# Residue replacements in a nanobody directed at a snake cystatin

A tryptophan on a β-strand marks the site considered here on the cystatin domain from *Cryptophis nigrescens*. Beside that strand lies a helix bearing aromatic and aliphatic side chains. The binder is a nanobody (VHH). All structures and outcomes are computed rather than measured, so every effect on binding is a prediction.

Target sequence: GGLSPRSVTDPDVREAAEFAVQEYNALSANAYYYKQLRIVEAQSQVVAGAKYYLTMELMKTKCAKTTGKPKVYKEIQNCELPPKAQQEKLTCRFQVWSRPW

Starting nanobody: QVQLVESGGGLVQPGGSLRLSCAASGFTFSDYFMNWVRQPPGKGLEWVSAINPDGSETYYADSVEGRFTIIRDNDKKMVYLQMTSLKTEDTAVYYCARVRILILGPDDFAIKPEGQGTQVTVSS

Here is the predicted structure of the unmutated complex.
Amino acid sequence: GGLSPRSVTDPDVREAAEFAVQEYNALSANAYYYKQLRIVEAQSQVVAGAKYYLTMELMKTKCAKTTGKPKVYKEIQNCELPPKAQQEKLTCRFQVWSRPW
Amino acid sequence: QVQLVESGGGLVQPGGSLRLSCAASGFTFSDYFMNWVRQPPGKGLEWVSAINPDGSETYYADSVEGRFTIIRDNDKKMVYLQMTSLKTEDTAVYYCARVRILILGPDDFAIKPEGQGTQVTVSS
């Protein structure tokens, strides 16, 4: 079927958002980690599994990416934000495809 | 042993057409969004197009929308880029790339190409 609106607090929506934040940071060429501020909108679609459409606000943190082990979601979310004068929100749209295993 | 092998590039006049191919192996092709990205001479990578894992939705950069068509064949593990109405500014090395999620946001990130790419040259 078509797209179904989802509550941003649903556990599977939150899990998809966590994966999206980790993948954004893995793919981004930016030197700093971006953390989730909020999920602006979420939708899902039943496929072979579930497909999530997420609009999220992210924020650049003070945590620089290093050559060591990449930070996981909880570590990224613990990163401090820069002073308010330097803060800029980034709005990204994600599609996350979760397949049954 | 992931491989993405691009082909189909060449020299073409403005207004011409080309079809690029990308042969994939070494991973579960149907789990991935597939993308075309390009690198114009002396510039960084530029996102061109994306297609979701089952092929039901396609996405295009504004500069190519209406002229390029992305297609995938999950049985053959192939991605194609049908290009028409080519312009000199389309001159670039074209790469296909895979990602587990689609990110549509600001241009401050890059999808890492895994293949050698295929050269497209549009000139009079």

Numbering is sequential along each chain and follows no antibody scheme. In the starting model, the nanobody's third complementarity-determining region (CDR3) pairs its backbone with the target strand at Arg93 and Gln95 and rests side chains against the helix. Residues in and around CDR1 and CDR2 meet target Lys51, Tyr53, Gln95, Trp97 and Arg99. Each variant is made from the best design so far, the incumbent, and all replacements are in the binder.

## Variant 1: I101F and I103F

In CDR3, Ile101 lies between target helix residues Phe19, Ala20 and Glu23 and strand residues Phe94 and Val96, while Ile103 touches target Tyr24 and Phe94. Judged against the incumbent, replacing both with phenylalanine diminishes predicted binding. No reliable pose emerges. Two rings may be too bulky for the space between helix and strand.

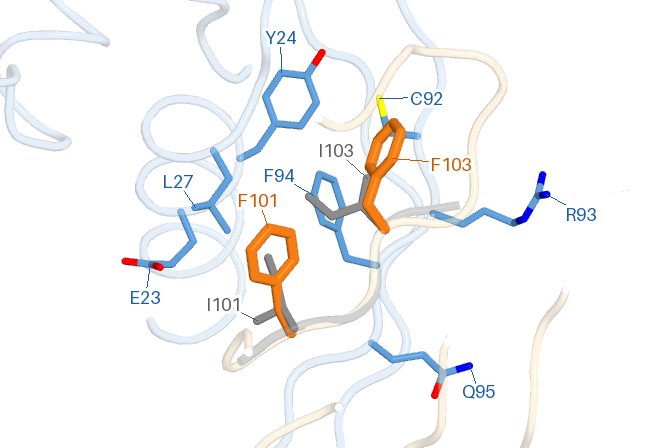
I101F and I103F near target Glu23, Tyr24 and Phe94, with old side chains gray, new ones orange and target residues blue. In every panel, a dashed line is a polar contact in that particular model; some don't hold up in repeat predictions, and the text doesn't count them.

## Variant 2: I101F and L104P

The same replacement of Ile101, between helix and strand, accompanies proline in place of Leu104, whose backbone hydrogen-bonds to target Arg93. This variant is expected to bind worse. The pose shifts: Phe101 loses target Phe94 and gains a backbone bond to Gln95, Pro104 makes no lasting contact, and CDR2 loses contacts with target Trp97 and Lys51. Proline lacks an amide hydrogen and plausibly disrupts strand pairing, although the ring at 101 may also contribute.

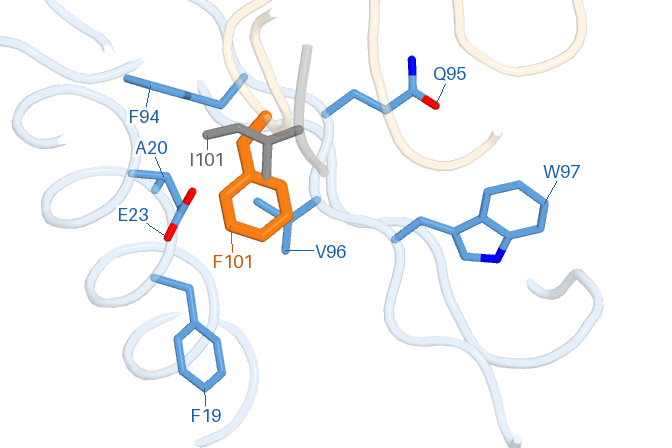
I101F among target Phe19, Ala20, Glu23, Gln95 and Val96.

## Variant 3: F33D and Y59T

Binder Phe33 rests against target Gln95, and binder Tyr59 hydrogen-bonds to it. F33D with Y59T is a large loss for predicted binding. The complex cannot be modelled with confidence. Shortening both aromatic residues probably leaves Gln95 poorly supported.

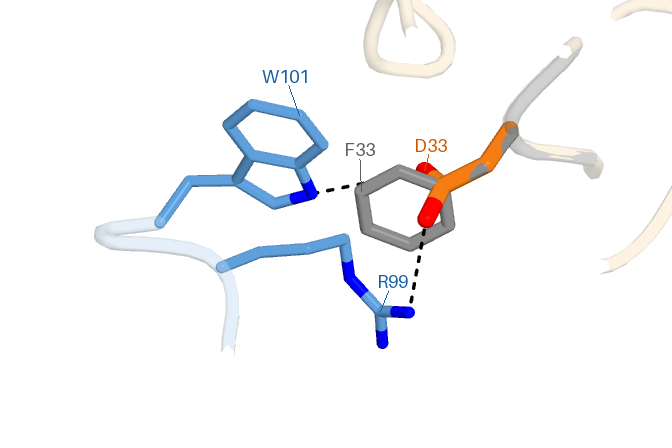
F33D near target Arg99 and Trp101, with the old binder superposed on the new pose.

## Variant 4: F33Q and F109R

Glutamine replaces Phe33, beside target Gln95, and arginine replaces CDR3 Phe109, which covers target Leu27 and Ser28 at the helix end. Relative to the incumbent, the pair greatly diminishes computed binding. The nanobody's placement becomes uncertain, perhaps because polar side chains replace nonpolar packing in two separate places.

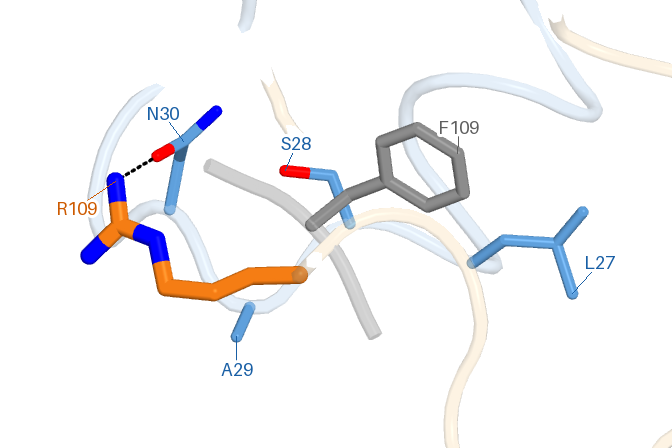
F109R beside target Leu27, Ser28, Ala29 and Asn30.

## Variant 5: D54L and I101M

Asp54 in CDR2 touches target Trp97, and Ile101 sits in the pocket around target Phe19 and Phe94. The D54L/I101M variant is predicted to bind worse. It yields no dependable pose. Flexible methionine may fit less well than a β-branched residue, but its effect cannot be separated from the loss of the CDR2 charge.

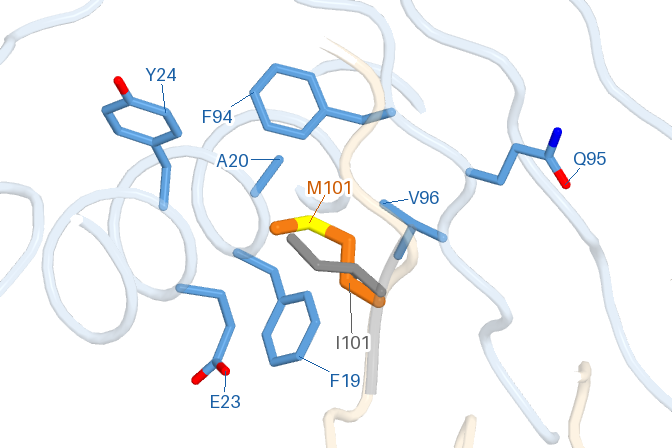
I101M among target Phe19, Ala20, Glu23, Phe94 and Val96.

## Variant 6: P53M and Y59K

Binder Pro53 lies against target Trp97, and binder Tyr59 hydrogen-bonds to target Gln95. P53M with Y59K is a large loss for modelled binding. No trustworthy pose is available to explain it. One possibility is that lysine both forfeits the tyrosine's bond and brings positive charge close to target Lys51.

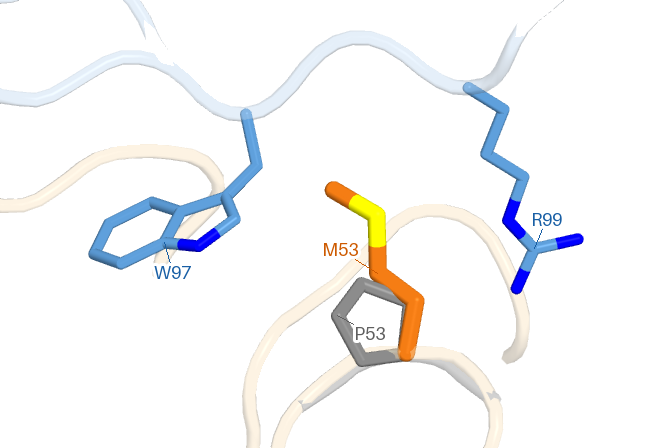
P53M near target Trp97 and Arg99, with the old binder superposed on the new pose.

## Variant 7: E57D and I101V

Glu57 in CDR2 forms a salt bridge with target Lys51 and a hydrogen bond with target Tyr53, while Ile101 occupies the pocket between helix and strand. Each replacement removes one carbon. Judged against the incumbent, the pair improves predicted binding, and both are carried forward.

Asp57 keeps the salt bridge but loses the hydrogen bond, and Val101 touches the same residues as isoleucine did. Binder Ser30 loses its backbone bond to target Arg99. Shorter side chains may settle with less strain, but the contacts do not explain the gain.

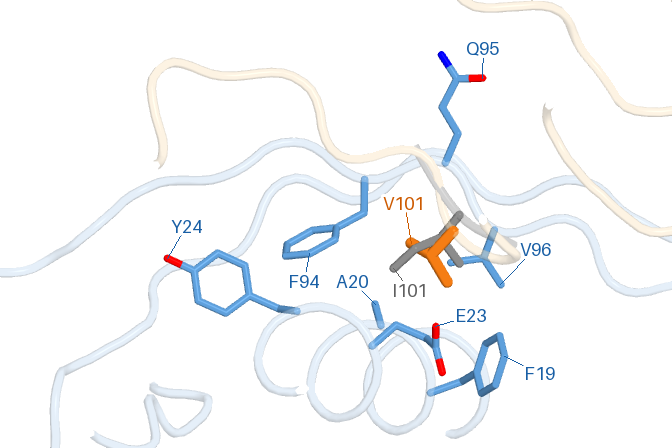
I101V among target Phe19, Ala20, Glu23, Phe94 and Val96.

## Variant 8: V101I and G105P

Val101 returns to isoleucine in its pocket, and proline replaces Gly105, which has no stable target contact. This variant is expected to bind about equally, so the incumbent stays. Ile101 keeps the same neighbours and Pro105 remains off the target. Binder Ser30 regains its bond to target Arg99, and binder Arg100 reaches target Glu23. The pocket appears to accept either branched aliphatic residue.

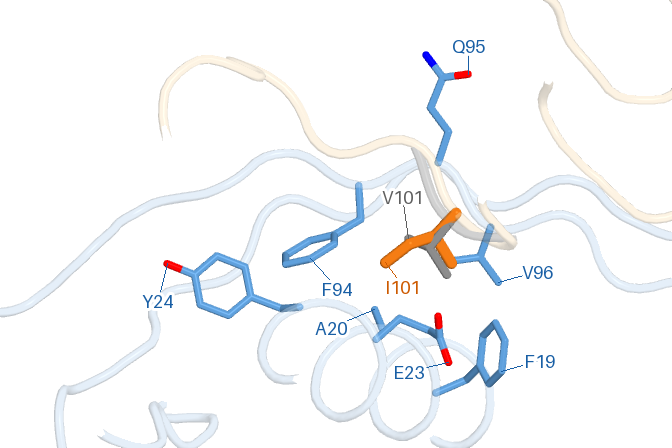
V101I among target Phe19, Glu23, Phe94 and Val96.

## Variant 9: P53M and F109I

In the incumbent, Pro53 contacts target Trp97, and Phe109 spans target Tyr24, Leu27 and Ser28. P53M with F109I is roughly binding-neutral in the prediction and is not retained. Met53 still meets Trp97, whereas Ile109 keeps only Tyr24. New contacts, including a hydrogen bond from binder Asp108 to target Ser28, may compensate. The tolerance of Met53 here points to Y59K as the likelier liability in variant 6.

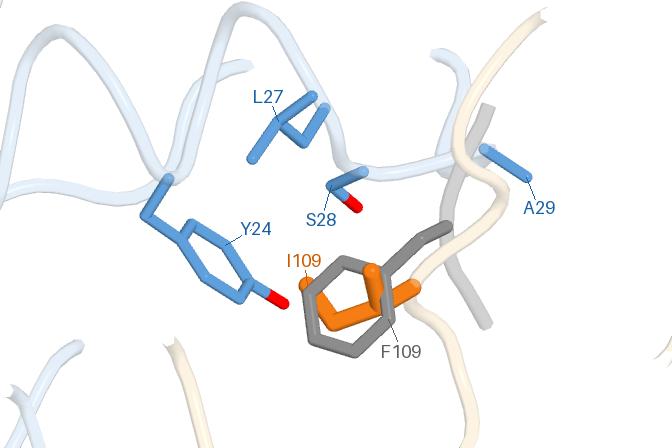
F109I beside target Tyr24, Leu27 and Ser28.

## Variant 10: D31E and L104F

Asp31 in CDR1 forms a salt bridge with target Arg99, and Leu104 holds target Arg93 through the backbone alone. Compared with the incumbent, D31E with L104F improves computed binding, and both are adopted.

Glu31 still touches Arg99 but loses the salt bridge. Phe104 preserves the backbone bond and adds packing against Arg93. An aromatic face suits arginine's long, flat-ended side chain, which could explain the gain, although this comparison alone isolates neither replacement.

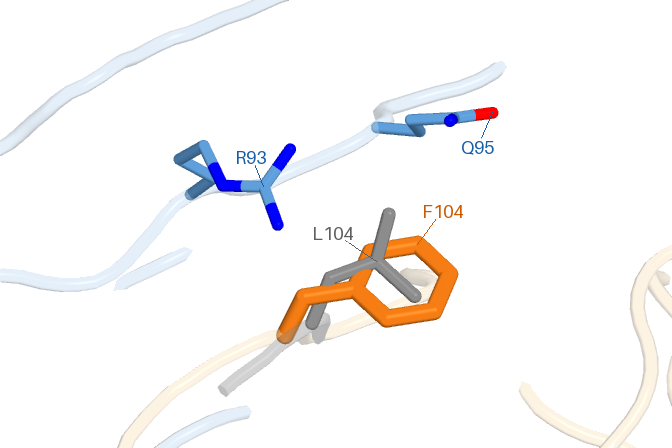
L104F beside target Arg93 and Gln95.

## Variant 11: S30Y and P53E

Binder Ser30 has no persistent contact in the incumbent, and Pro53 rests on target Trp97. The S30Y/P53E variant is predicted to bind far worse. Tyr30 only grazes Trp97, while Glu53 touches it and forms a salt bridge with target Lys51. However, binder Phe33 and Asn52 both lose Trp97, and Asn52 loses its hydrogen bond to Lys51. The new charge pair seems a poor exchange for the arrangement around the tryptophan.

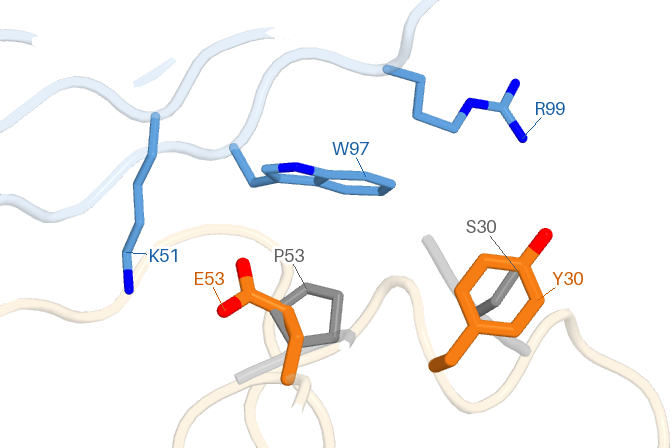
P53E and S30Y near target Lys51, Trp97 and Arg99.

## Variant 12: Y59H and V101S

Binder Tyr59 now hydrogen-bonds to target Lys51 and Gln95, and Val101 bridges the helix and strand. Y59H with V101S is a loss for predicted binding. His59 keeps only the Gln95 bond, Ser101 touches only target Glu23, and binder Val99 and Phe109 leave target Leu27. Serine is probably too small and polar for this largely hydrophobic pocket, and the missing Lys51 bond may add to the cost.

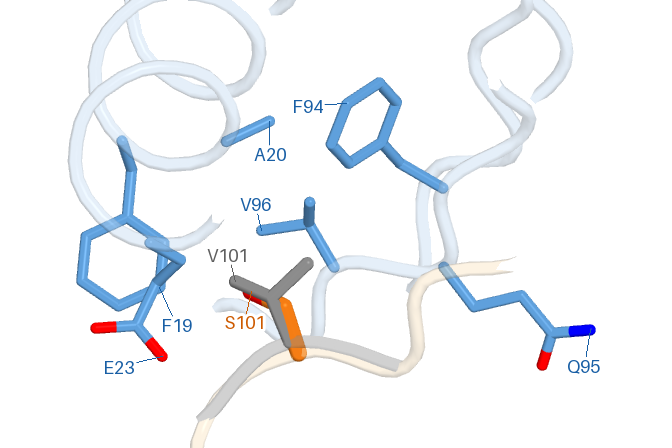
V101S among target Phe19, Glu23, Phe94 and Val96.

## Variant 13: V101F and L102F

Phenylalanine replaces both Val101, in the pocket, and Leu102, which packs against target Gln95 and pairs with its backbone. Against the incumbent, these replacements sharply diminish predicted binding. No convincing pose is found. Adjacent rings may crowd the pocket and displace the paired backbone.

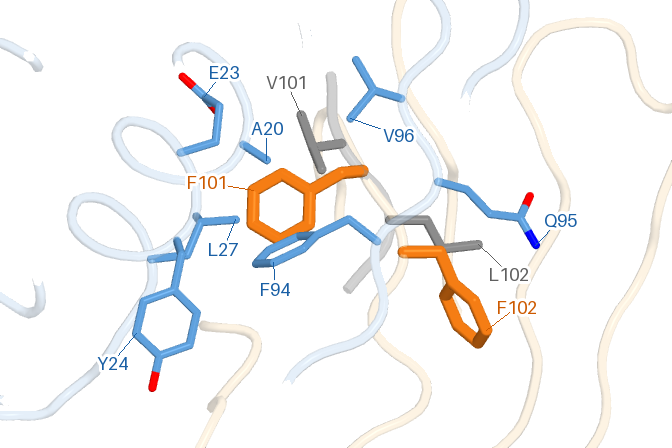
V101F and L102F near target Glu23, Tyr24, Phe94 and Gln95.

## Variant 14: F33H and P106W

Binder Phe33 contacts target Lys51, Gln95 and Trp97, while Pro106 in CDR3 touches target Leu90. The F33H/P106W variant is expected to bind worse. His33 keeps only Gln95, now with a hydrogen bond, and Trp106 lies against target Leu27 and Ser28 instead of Leu90. Binder Ser56 and Asp57 gain interactions with Lys51, but binder Asn52 loses Lys51 and Trp97. The added polar contacts apparently do not repay the disturbed packing.

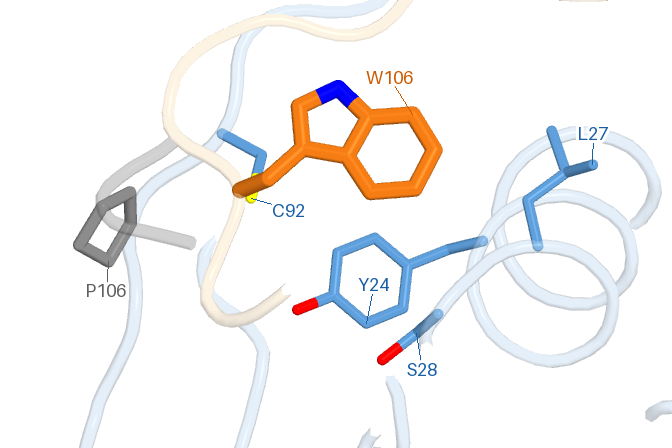
P106W near target Tyr24, Leu27 and Ser28, with the old binder superposed on the new pose.

## Variant 15: F104V and F109V

Binder Phe104 lies along target Arg93, and Phe109 covers target Tyr24, Leu27 and Ser28. Reducing both to valine is a loss for computed binding. Val104 retains the backbone bond and packing with Arg93, but Val109 loses steady contact, and binder Ala110 trades its backbone bond to Leu27 for simple packing. This suggests that valine is too short at 109, without excluding a cost at 104.

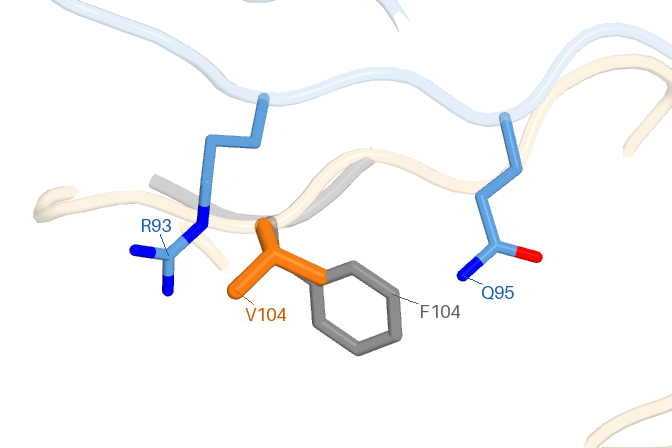
F104V beside target Arg93 and Gln95.

## Variant 16: E31D

Binder Glu31, which touches target Arg99 without a salt bridge, reverts to aspartate. Judged against the incumbent, E31D slightly improves predicted binding and is carried forward. The salt bridge returns, and binder Tyr59 adds packing against target Gln95. The shorter side chain probably positions its carboxylate better. By inference, the gain in variant 10 comes from L104F.

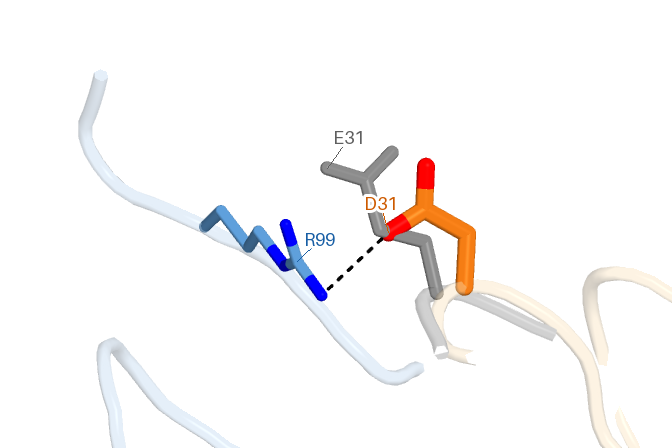
E31D beside target Arg99.

## Variant 17: N52D and D108N

Binder Asn52 hydrogen-bonds to target Lys51 and touches Trp97, while binder Asp108 only brushes target Ala29. The N52D/D108N variant is predicted to bind about equally and is not adopted. Asp52 keeps Trp97 and, along with binder Asp57, forms a salt bridge to Lys51. Asn108 gains a backbone bond to Ala29, but binder Phe33 loses Lys51. The cost of removing water from these polar groups may offset their new interactions.

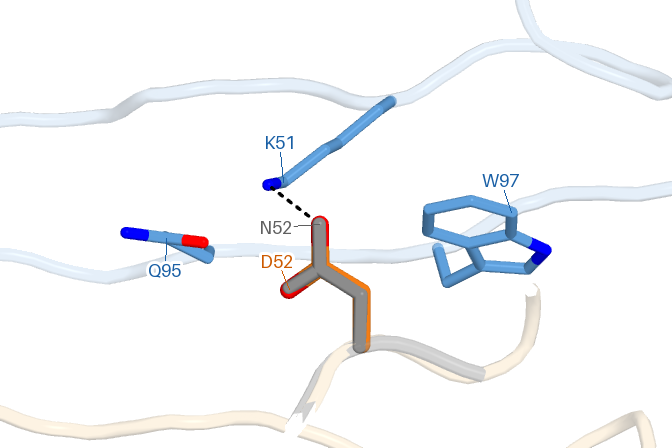
N52D near target Lys51, Gln95 and Trp97.

## Variant 18: V101F and A110P

Val101 fills the pocket beside target Phe19 and Phe94, and binder Ala110 shares a backbone hydrogen bond with target Leu27. V101F with A110P is a large loss for predicted binding. The modelled pose is unreliable. Proline may prevent the backbone bond, and the ring may overfill the pocket. Every variant containing Phe101 fares worse, although none tests it alone.

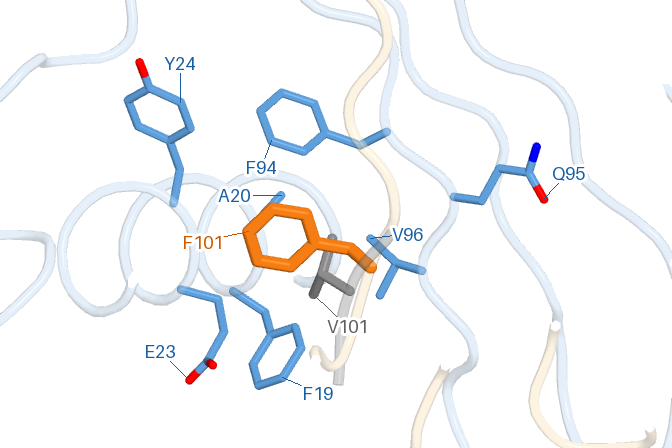
V101F among target Phe19, Ala20, Glu23, Phe94 and Val96.

## Final design: E57D, I101V and L104F

The best design overall is variant 16: QVQLVESGGGLVQPGGSLRLSCAASGFTFSDYFMNWVRQPPGKGLEWVSAINPDGSDTYYADSVEGRFTIIRDNDKKMVYLQMTSLKTEDTAVYYCARVRVLIFGPDDFAIKPEGQGTQVTVSS

It differs from the start by E57D, I101V and L104F, position 31 having returned to aspartate. Its predicted binding is far better than that of the starting nanobody, and its interface is modelled with confidence. The contacts explain this only partly, since neither the Asp57 salt bridge nor the Phe104 side-chain packing persists in the final model.

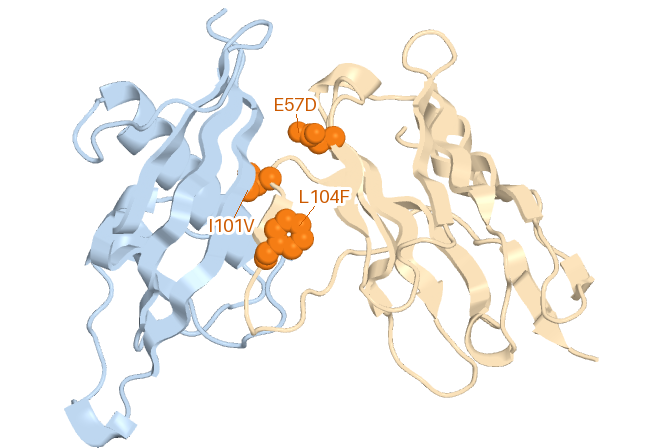
The final complex, with the target pale blue, the binder pale orange and side chains that differ from the start as orange spheres.

## What this target wants from a binder

The predictions favor a CDR3 held by backbone hydrogen bonds, from binder positions 102, 104 and 110 to target Gln95, Arg93 and Leu27, respectively. Between helix and strand, they favor a compact, branched hydrophobic residue at binder position 101, either valine or isoleucine, with Ile103 nearby against target Tyr24 and Phe94. Phenylalanine is preferred at binder position 104. Position 109 appears to need a sizeable hydrophobic residue at the helix end, with phenylalanine retained and isoleucine tolerated.

Around target Lys51, Gln95 and Trp97, the models favor keeping binder Phe33 and Tyr59 aromatic and preserving the packing of positions 52 to 54. Aspartate at binder position 31 suits target Arg99 slightly better than glutamate does.

Designs predicted to bind worse carry phenylalanine, methionine or serine at 101, proline at 104 or 110, polar replacements at 33, substitutes for Tyr59, or valine or arginine at 109. These cautions all rest on paired replacements, so individual blame remains uncertain. Additional salt bridges to target Lys51 bring no predicted gain in variants that also give up nearby aromatic packing.